A binder at this site had to cover exposed hydrophobic side chains while also accommodating the charges and backbone groups around them. The target was the YjeF N-terminal domain of the bifunctional NAD(P)H-hydrate repair enzyme Nnr from Methanospirillum hungatei JF-1, and the binder was a 119-residue nanobody. However plausible they look, all structures and binding effects here were computed, not measured.

Target sequence: MRRIDQNAQALGISGLELMESAGTGLAMAARQYQPGKILILCGSGNNGGDGMVAARHLAGEADITVFWYDSGRQTDSTRTQLQRLLSCSVTSIPFRSRDDLIEHTRIFQDTDLIIDALLGTGGTGSVREPVRTCIEFANNAKAPILSADLPSPGIIPDRICAFHRAKTEGAHIYGIGIPLLAEI

Starting nanobody: QGQLVESGGGLVQPGGSLRLSCADAGSTSSSHLMAWYRQAPGKERELVARIKHYGRAEYADFVKGRFTISRDNAKSTLYLQMNSLKPEDTAMYYCARWTITPGSLEDYWGQGTRVTVSA

Predicted starting complex, target first:
Amino acid sequence: MRRIDQNAQALGISGLELMESAGTGLAMAARQYQPGKILILCGSGNNGGDGMVAARHLAGEADITVFWYDSGRQTDSTRTQLQRLLSCSVTSIPFRSRDDLIEHTRIFQDTDLIIDALLGTGGTGSVREPVRTCIEFANNAKAPILSADLPSPGIIPDRICAFHRAKTEGAHIYGIGIPLLAEI
Amino acid sequence: QGQLVESGGGLVQPGGSLRLSCADAGSTSSSHLMAWYRQAPGKERELVARIKHYGRAEYADFVKGRFTISRDNAKSTLYLQMNSLKPEDTAMYYCARWTITPGSLEDYWGQGTRVTVSA
């Protein structure tokens, strides 16, 4: 749990409620592109869960593919979101290896928008495979990249949907899921 | 599949400028990511800058605003404007691009152009 999420839980806001807010904001940012096809790249942490919430909110409005890293270590909140996708009109594809990515190169080239929900604020050091190859595929796609919260290390985003979250140590939490759109 | 040809290298004094060019001769590039790398003698090749088809760019930390990557998609040409050159910028400079094909991510590299920065 991120420090901001821990402060919100101390104020009685559940992790799933925070994730719902974040994913709703991400969906709002994605709609500005008016995309026909969306590829959402989800990591196993809570940033991936935010992406899956966005997928659920965008279902029926666009052709949604969720390409998610099956590390075997999904957070509880993200596992919940993955289950909720089963009842949505969303294509869900796991990847565990470079070979899985290579098998699906076409989905990176046939999309109108890529949402980067791979590694939010939790990524330190070098990015490991297979996520590193996923990032390289995203950067080489013609579609714009919208990053959830912060760009995953190595992503070259076109826009960022930052989730406004107060610092710990005495900070208050205001507005979650508010997009901060920047031309980079 | 496509040929990358670098040009514009040479000998320059510290503080000088050079503009490198990379032509994708003989093909229409479908690559959305292109880059400049460099390799000094006895060292590993390192990223200098990357640019997407629509102009979004990323720079290595050592660039510190001195270099500018750009591309002219109509001419299939990649550029690197290098200002405020330092002796540590002495290296062979390579143009690179990546192509996603079914079942593969393939990289293509030019032969390089030499940049020497010395008093």

Numbering is sequential along each chain and follows no antibody scheme. In the starting model, CDR3 lay against the target helices bearing Thr105, Gln109, Phe137 and Asn140. CDR1 met the target around Ala141 and Lys142, and CDR2 faced its Ile156 and Asp158. Each candidate was made from, and compared with, the best design so far, called the working design.

The first candidate carried Ile100Phe in CDR3, where the isoleucine had rested against target Thr105, Gln109, Phe137 and Asn140. The result was a predicted gain, and this became the working design. Phenylalanine met the same residues, while binder Leu105 reached target Asn140 and binder Lys52 reached target Asn139. The larger, flat ring probably covered this partly hydrophobic surface more fully.

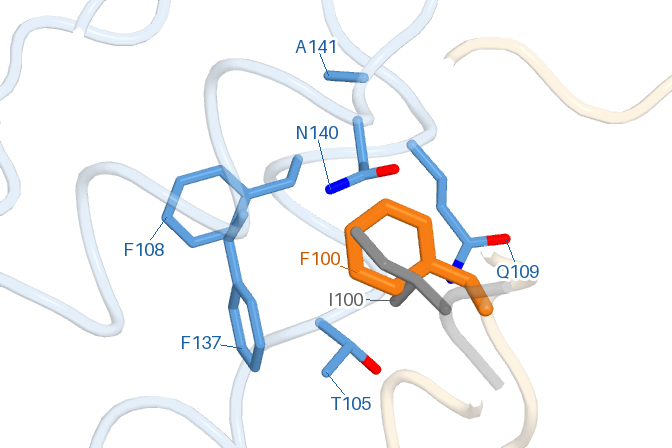
Ile100Phe with target Thr105, Phe108, Gln109, Phe137 and Asn140, showing the old side chain in gray, the new in orange and target residues in blue. Here and below, any dashes link polar atoms that lie close in one sampled model; some don't hold up in repeat predictions, and the text doesn't count them.

His32Tyr/Pro102Glu changed both CDR1 and CDR3. The histidine had touched target Asn140, Ala141 and Lys142 and hydrogen-bonded to the Ala141 backbone, whereas the proline had no lasting contact. Together the replacements gave a predicted loss. Tyrosine gave up Ala141, and glutamate found no partner. Removing proline may have loosened CDR3, but this pair alone could not separate the effects.

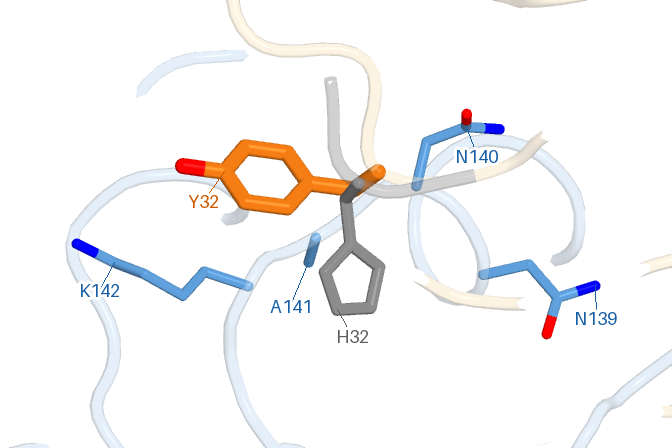
His32Tyr beside target Asn140, Ala141 and Lys142.

His32Ser put a small hydroxyl side chain in place of the ring that lay along target Asn140 to Lys142. Predicted binding was essentially unchanged. Serine hydrogen-bonded to the backbone of target Asn140 and Lys142, and binder Ser29 and His53 also engaged that lysine, apparently making up for the histidine's lost bond.

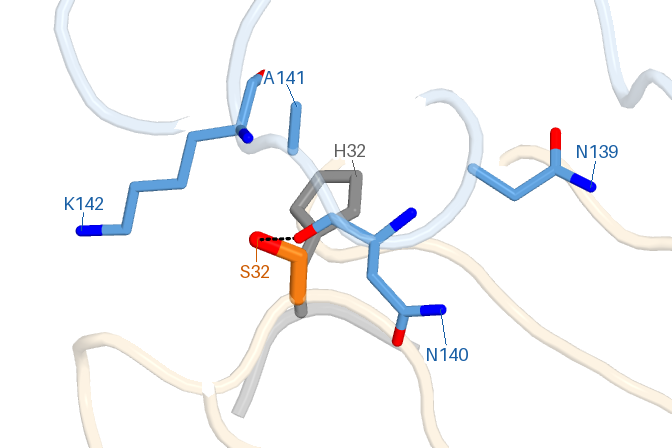
His32Ser with target Asn139 through Lys142.

In CDR2, Arg56Phe removed an arginine that touched target Ile156 and Ile184 and hydrogen-bonded to the backbone of Pro157, Asp158 and Ile184. Neither a gain nor a loss was predicted. Phenylalanine contacted only target Asp158, but binder Tyr54 formed a hydrogen bond to that aspartate, which may have compensated.

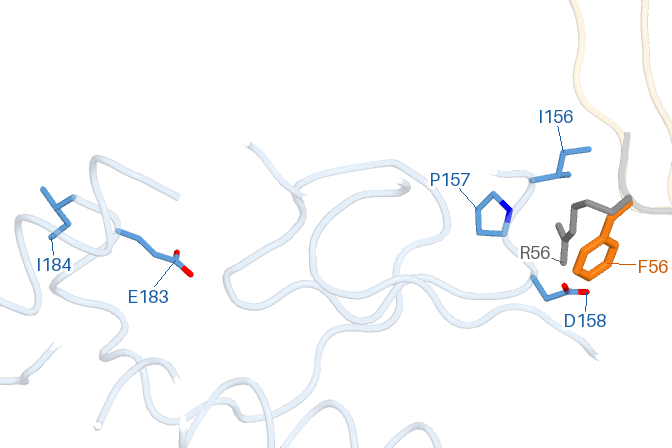
Arg56Phe near target Ile156, Pro157, Asp158 and Ile184.

Tyr54Trp enlarged a CDR2 ring that only grazed target Lys142. The prediction stayed about level. Tryptophan was just as peripheral, suggesting that its extra surface had little to cover, and new CDR3 contacts with target Thr105 and Phe108 brought no evident net benefit.

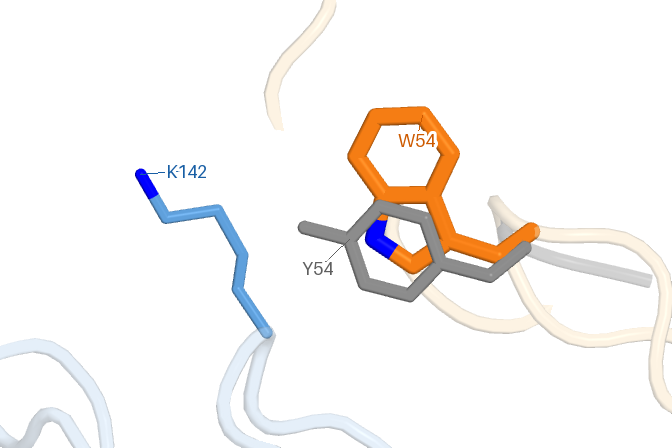
Tyr54Trp and target Lys142.

Leu105Lys introduced a charge into CDR3 where leucine had sat against target Glu136, Phe137 and Asn140. A large predicted loss followed. The nanobody could no longer be placed reliably on the target, so there were no new contacts to interpret. A likely cause was the cost of stripping water from a charged amine beside target Phe137, even with a glutamate nearby.

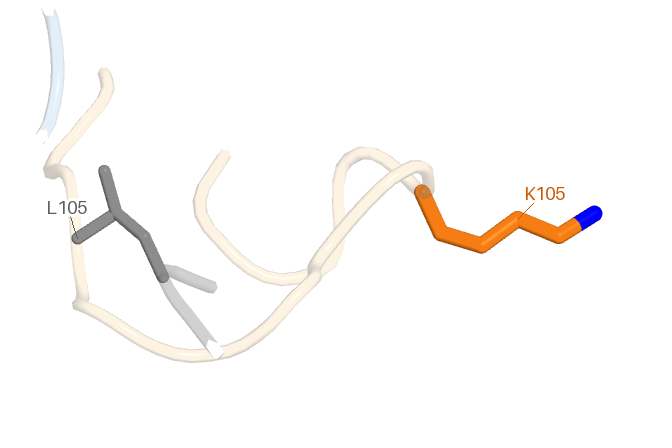
Leu105Lys, with the old binder superimposed on the new pose.

His32Phe kept a ring next to target Asn140, Ala141 and Lys142 but removed the histidine's hydrogen-bonding atoms. It made little difference to predicted binding. Phenylalanine retained only Lys142, while binder Phe100 reached target Phe108 and the backbone of binder Gly103 bonded to target Thr105. The histidine's contacts appeared dispensable.

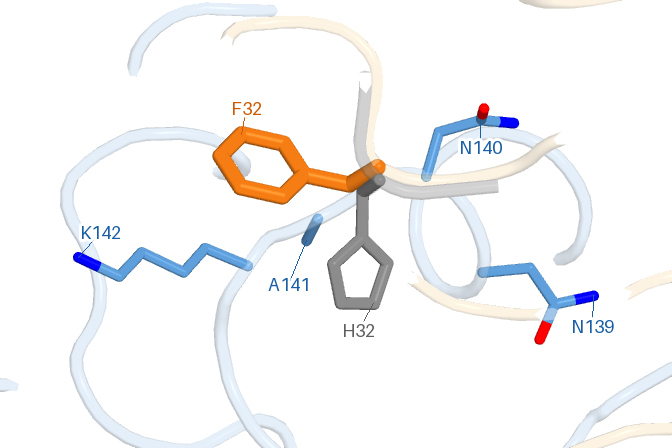
His32Phe alongside target Asn140, Ala141 and Lys142.

His32Tyr was then made alone, again replacing the residue bonded to the backbone of target Ala141. This candidate was predicted to be on a par with the working design. The new tyrosine held no persistent contact, but binder Ser31 and Tyr54 engaged target Lys142. The earlier loss with His32Tyr/Pro102Glu therefore probably came from Pro102Glu or from the combination.

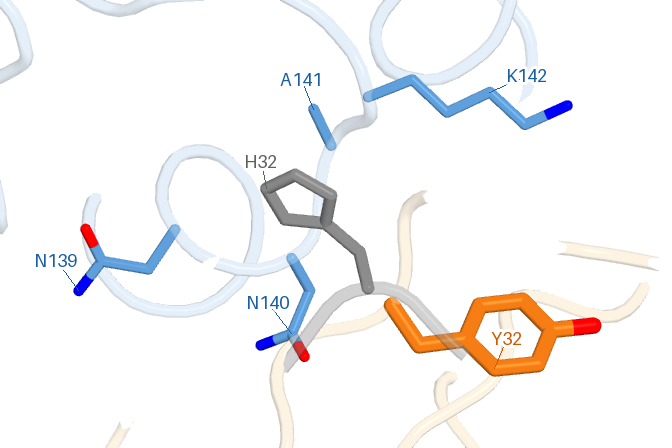
His32Tyr with target Asn139, Asn140, Ala141 and Lys142.

Lys52His/Trp98His altered CDR2 and CDR3. The lysine had touched target Asn139 and Ile156, bonded to the Ile156 backbone and formed a salt bridge with Asp158, while the tryptophan had lightly met target Asn140. The predicted loss was large, and no dependable binding arrangement emerged. Histidine, shorter and mostly neutral, was unlikely to reproduce the lysine's reach and charge. The tryptophan might also have supported the shape of CDR3, so neither replacement could be blamed alone.

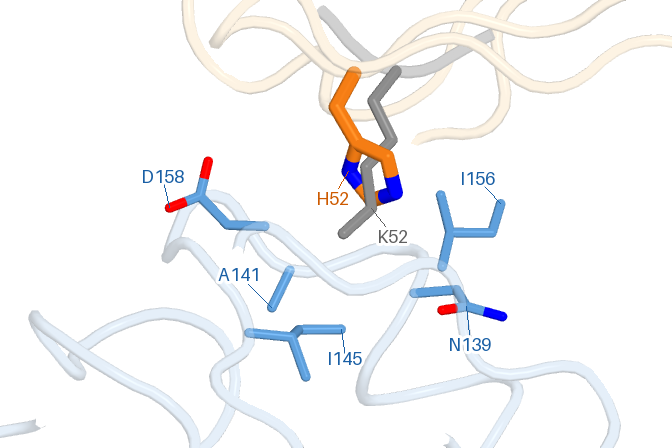
Lys52His among target Asn139, Ile145, Ile156 and Asp158.

Tyr54Asp/Ser104His changed two residues at the rim, the tyrosine skimming target Lys142 and the CDR3 serine skimming target Ile102 and Thr105. The pair produced a predicted loss. Histidine remained marginal, but the new aspartate sat close to target Asp158, which lost its salt bridge with binder Lys52 and its backbone bond with binder Arg56. Repulsion between the carboxylates was a plausible cause, although a contribution from the histidine was not excluded.

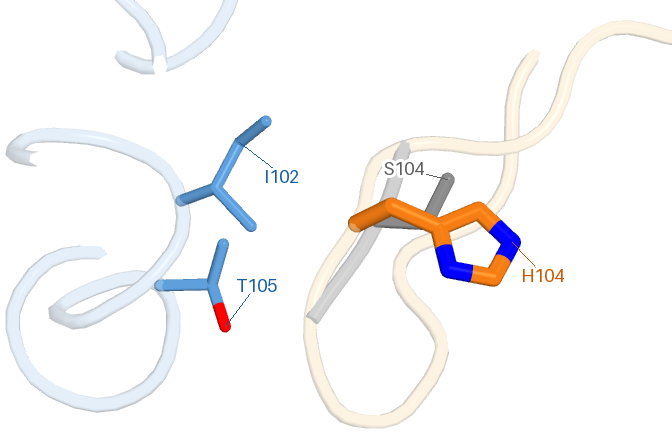
Ser104His next to target Ile102 and Thr105.

His32Ser/Phe100Leu replaced the histidine along target Asn140 to Lys142 and the phenylalanine against target Thr105, Gln109, Phe137 and Asn140. No appreciable change was predicted. Leucine kept the phenylalanine's partners, serine bonded to the target backbone from Asn140 to Lys142, and neighboring binder residues closed in on that lysine. Leucine thus seemed adequate at position 100, at least when accompanied by Ser32.

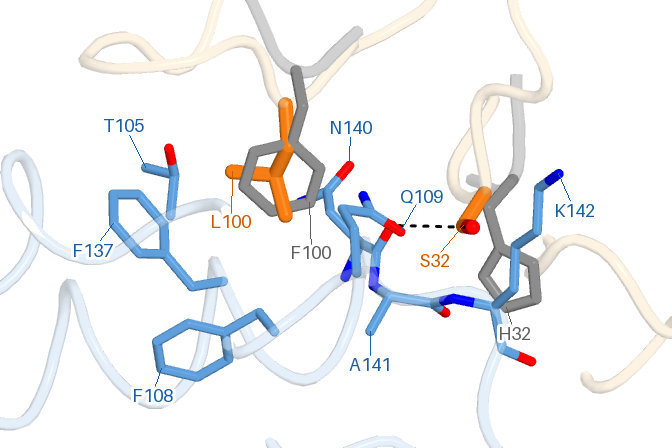
His32Ser/Phe100Leu with target Thr105, Gln109, Phe137, Asn140 and Lys142.

Leu105Met offered a different hydrophobic shape to the leucine's partners, target Glu136, Phe137 and Asn140. It came out as a predicted loss. Methionine kept the latter two but missed Glu136, and binder Arg50 lost its bond to the backbone of target Gly154. Additional contacts elsewhere in CDR3 did not make up the difference, suggesting that branched leucine fitted better than a flexible, linear chain.

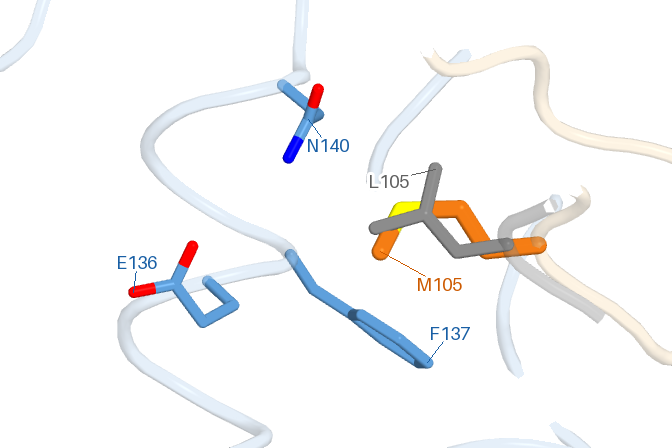
Leu105Met against target Glu136, Phe137 and Asn140.

Ser30Arg placed a long, positive side chain in CDR1, where serine had only brushed target Lys142. Predicted binding held roughly steady. The arginine settled on no target residue and presumably stayed in solvent, where its charge mattered little.

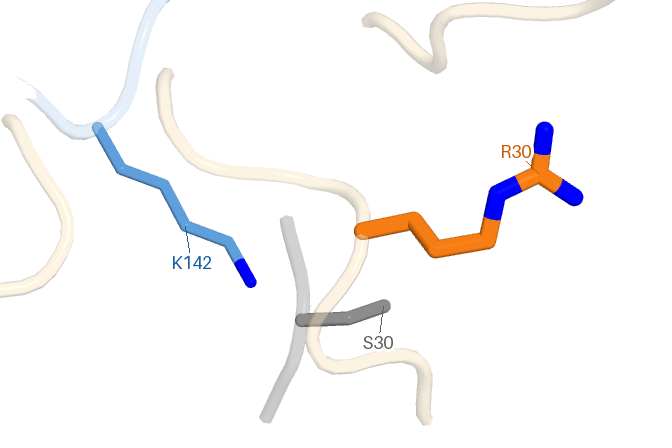
Ser30Arg and target Lys142.

Arg50Ile replaced a CDR2 arginine that bonded to the backbone of target Gly154 and leaned on Ile156. The predicted effect was neutral. Isoleucine lost the bond but kept target Ile156, which binder Leu33 now also touched, and binder Tyr54 bonded to target Asp158. Nonpolar contact, helped by these adjustments, apparently sufficed.

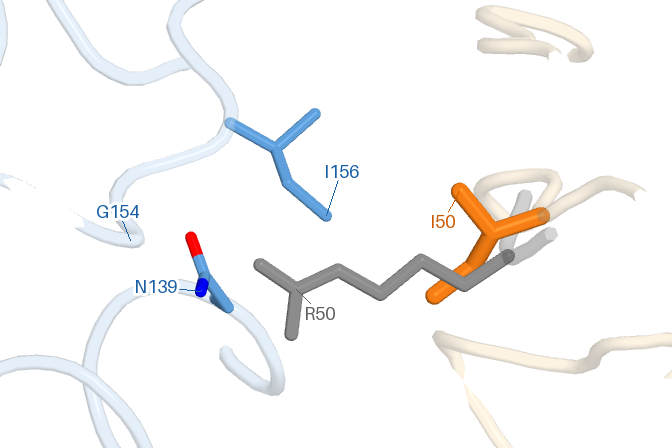
Arg50Ile near target Asn139, Gly154 and Ile156.

Arg50Ile/Arg56Tyr removed both arginines flanking target Ile156, which between them had bonded to the backbone of target Gly154, Pro157, Asp158 and Ile184. A loss was predicted. Both new residues touched Ile156, and tyrosine preserved the bonds to Pro157 and Ile184. Since each arginine had been replaceable separately, losing both positive charges near an acidic part of the target may have been too much. Arg56Tyr was not examined alone, however, and could have carried its own cost.

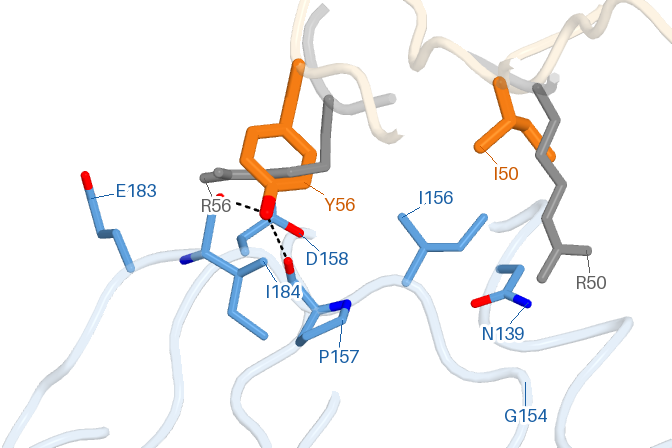
Arg50Ile/Arg56Tyr with target Gly154, Ile156, Pro157, Asp158 and Ile184.

Arg56Ile/Leu105Val shortened both the arginine spanning target Ile156 to Asp158 and Ile184, and the leucine on target Glu136, Phe137 and Asn140. This brought a large predicted loss, with no trustworthy model of the complex. Valine may have been too short to reach Phe137, consistent with the other results at binder position 105, but the simultaneous removal of the arginine's hydrogen bonds left the cause unresolved.

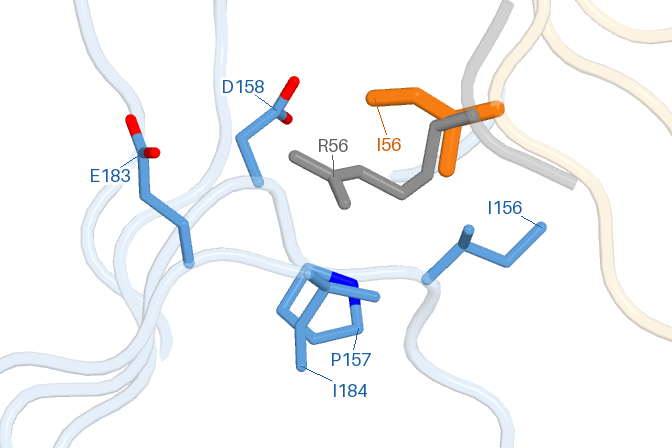
Arg56Ile beside target Ile156, Asp158, Glu183 and Ile184.

Tyr54Ser/Glu58Ala trimmed two CDR2 residues that had made only glancing contact, with target Lys142 and Ile156 respectively. The pair gave a predicted gain and joined Phe100 in the working design. Serine hydrogen-bonded to target Asp158, and alanine nestled against Ile156. The backbone of binder Leu33 also bonded to target Asn140, while binder His32 lost its bond to target Ala141. A hydroxyl suits a carboxylate and a methyl suits an isoleucine, so either replacement or both could have helped, as could the removal of a negative charge.

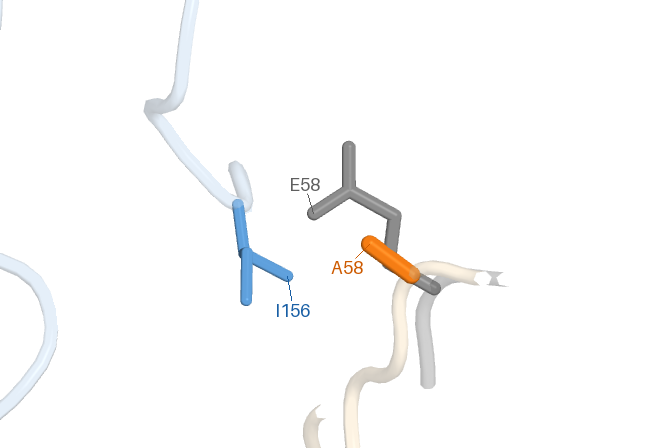
Glu58Ala and target Ile156.

On this background, Arg50Ser cut back the side chain that reached target Ile156 and the Gly154 backbone. The outcome was a predicted loss. Serine lacked the hydrogen bond and scarcely reached Ile156. Isoleucine had been tolerated without that bond in the earlier working design, so the missing bulk against Ile156 seemed the likelier explanation.

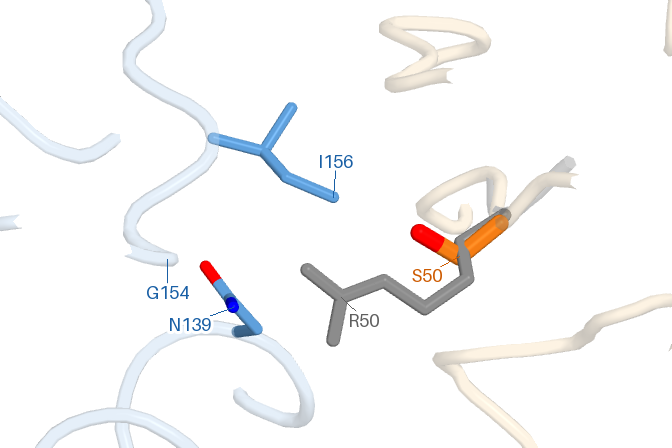
Arg50Ser with target Asn139, Gly154 and Ile156.

Ser104Gly removed a CDR3 side chain that lay just within reach of target Ile102 and Thr105. It yielded a predicted gain and was kept. Glycine made only faint contact with those residues and with target Phe137, so the contacts did not explain the result. Its greater backbone freedom may have eased the turn next to binder Leu105.

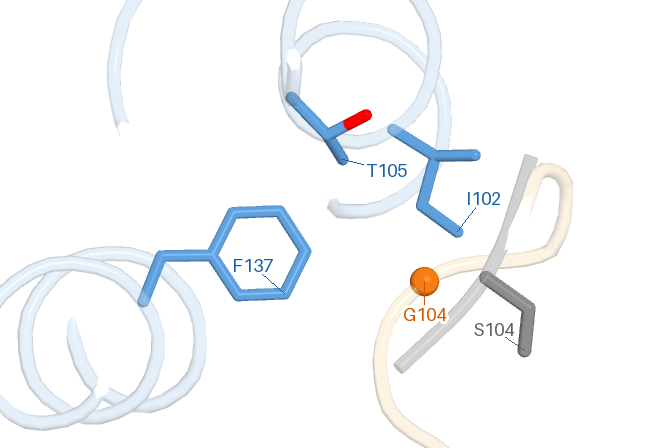
Ser104Gly near target Ile102, Thr105 and Phe137.

The best design overall was Tyr54Ser/Glu58Ala/Ile100Phe/Ser104Gly, which showed a large predicted gain over the start and a confidently modelled interface.

Final nanobody: QGQLVESGGGLVQPGGSLRLSCADAGSTSSSHLMAWYRQAPGKERELVARIKHSGRAAYADFVKGRFTISRDNAKSTLYLQMNSLKPEDTAMYYCARWTFTPGGLEDYWGQGTRVTVSA

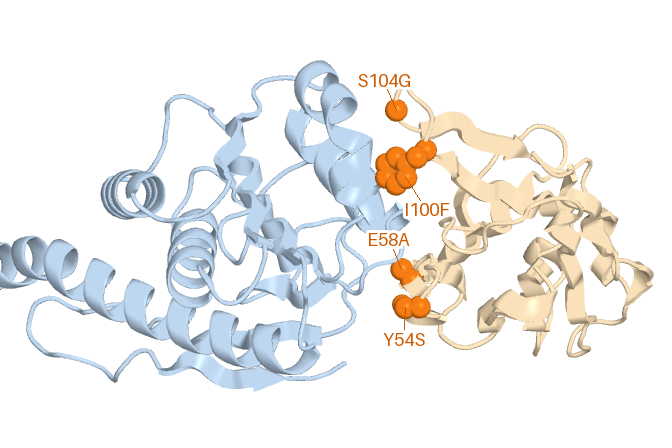
The whole final complex, with the target in pale blue, the binder in pale orange and side chains that differ from the start as orange spheres.

On the target's helices, the predictions favored hydrophobic CDR3 side chains around Phe137 and Asn140. Binder position 100 did better with phenylalanine than isoleucine, with leucine comparable alongside Ser32. Position 105 preferred leucine even to methionine, and position 104 preferred glycine to serine. Around target Ile156 and Asp158, the favored CDR2 retained Lys52 for its salt bridge and backbone bond, kept enough bulk at position 50 to cover the isoleucine, and paired a small hydroxyl at 54 with alanine at 58. The backbones of binder Leu33 and Trp98 held target Asn140, whereas CDR1 positions 30 and 32 tolerated every single replacement tried.

The predictions argued most clearly against lysine at binder position 105, and also against serine at 50. With less certainty about the individual causes, because the replacements came in pairs, they disfavored an acid at 54 facing target Asp158, glutamate in place of binder Pro102, removal of both Arg50 and Arg56, and the combinations Lys52His/Trp98His and Arg56Ile/Leu105Val.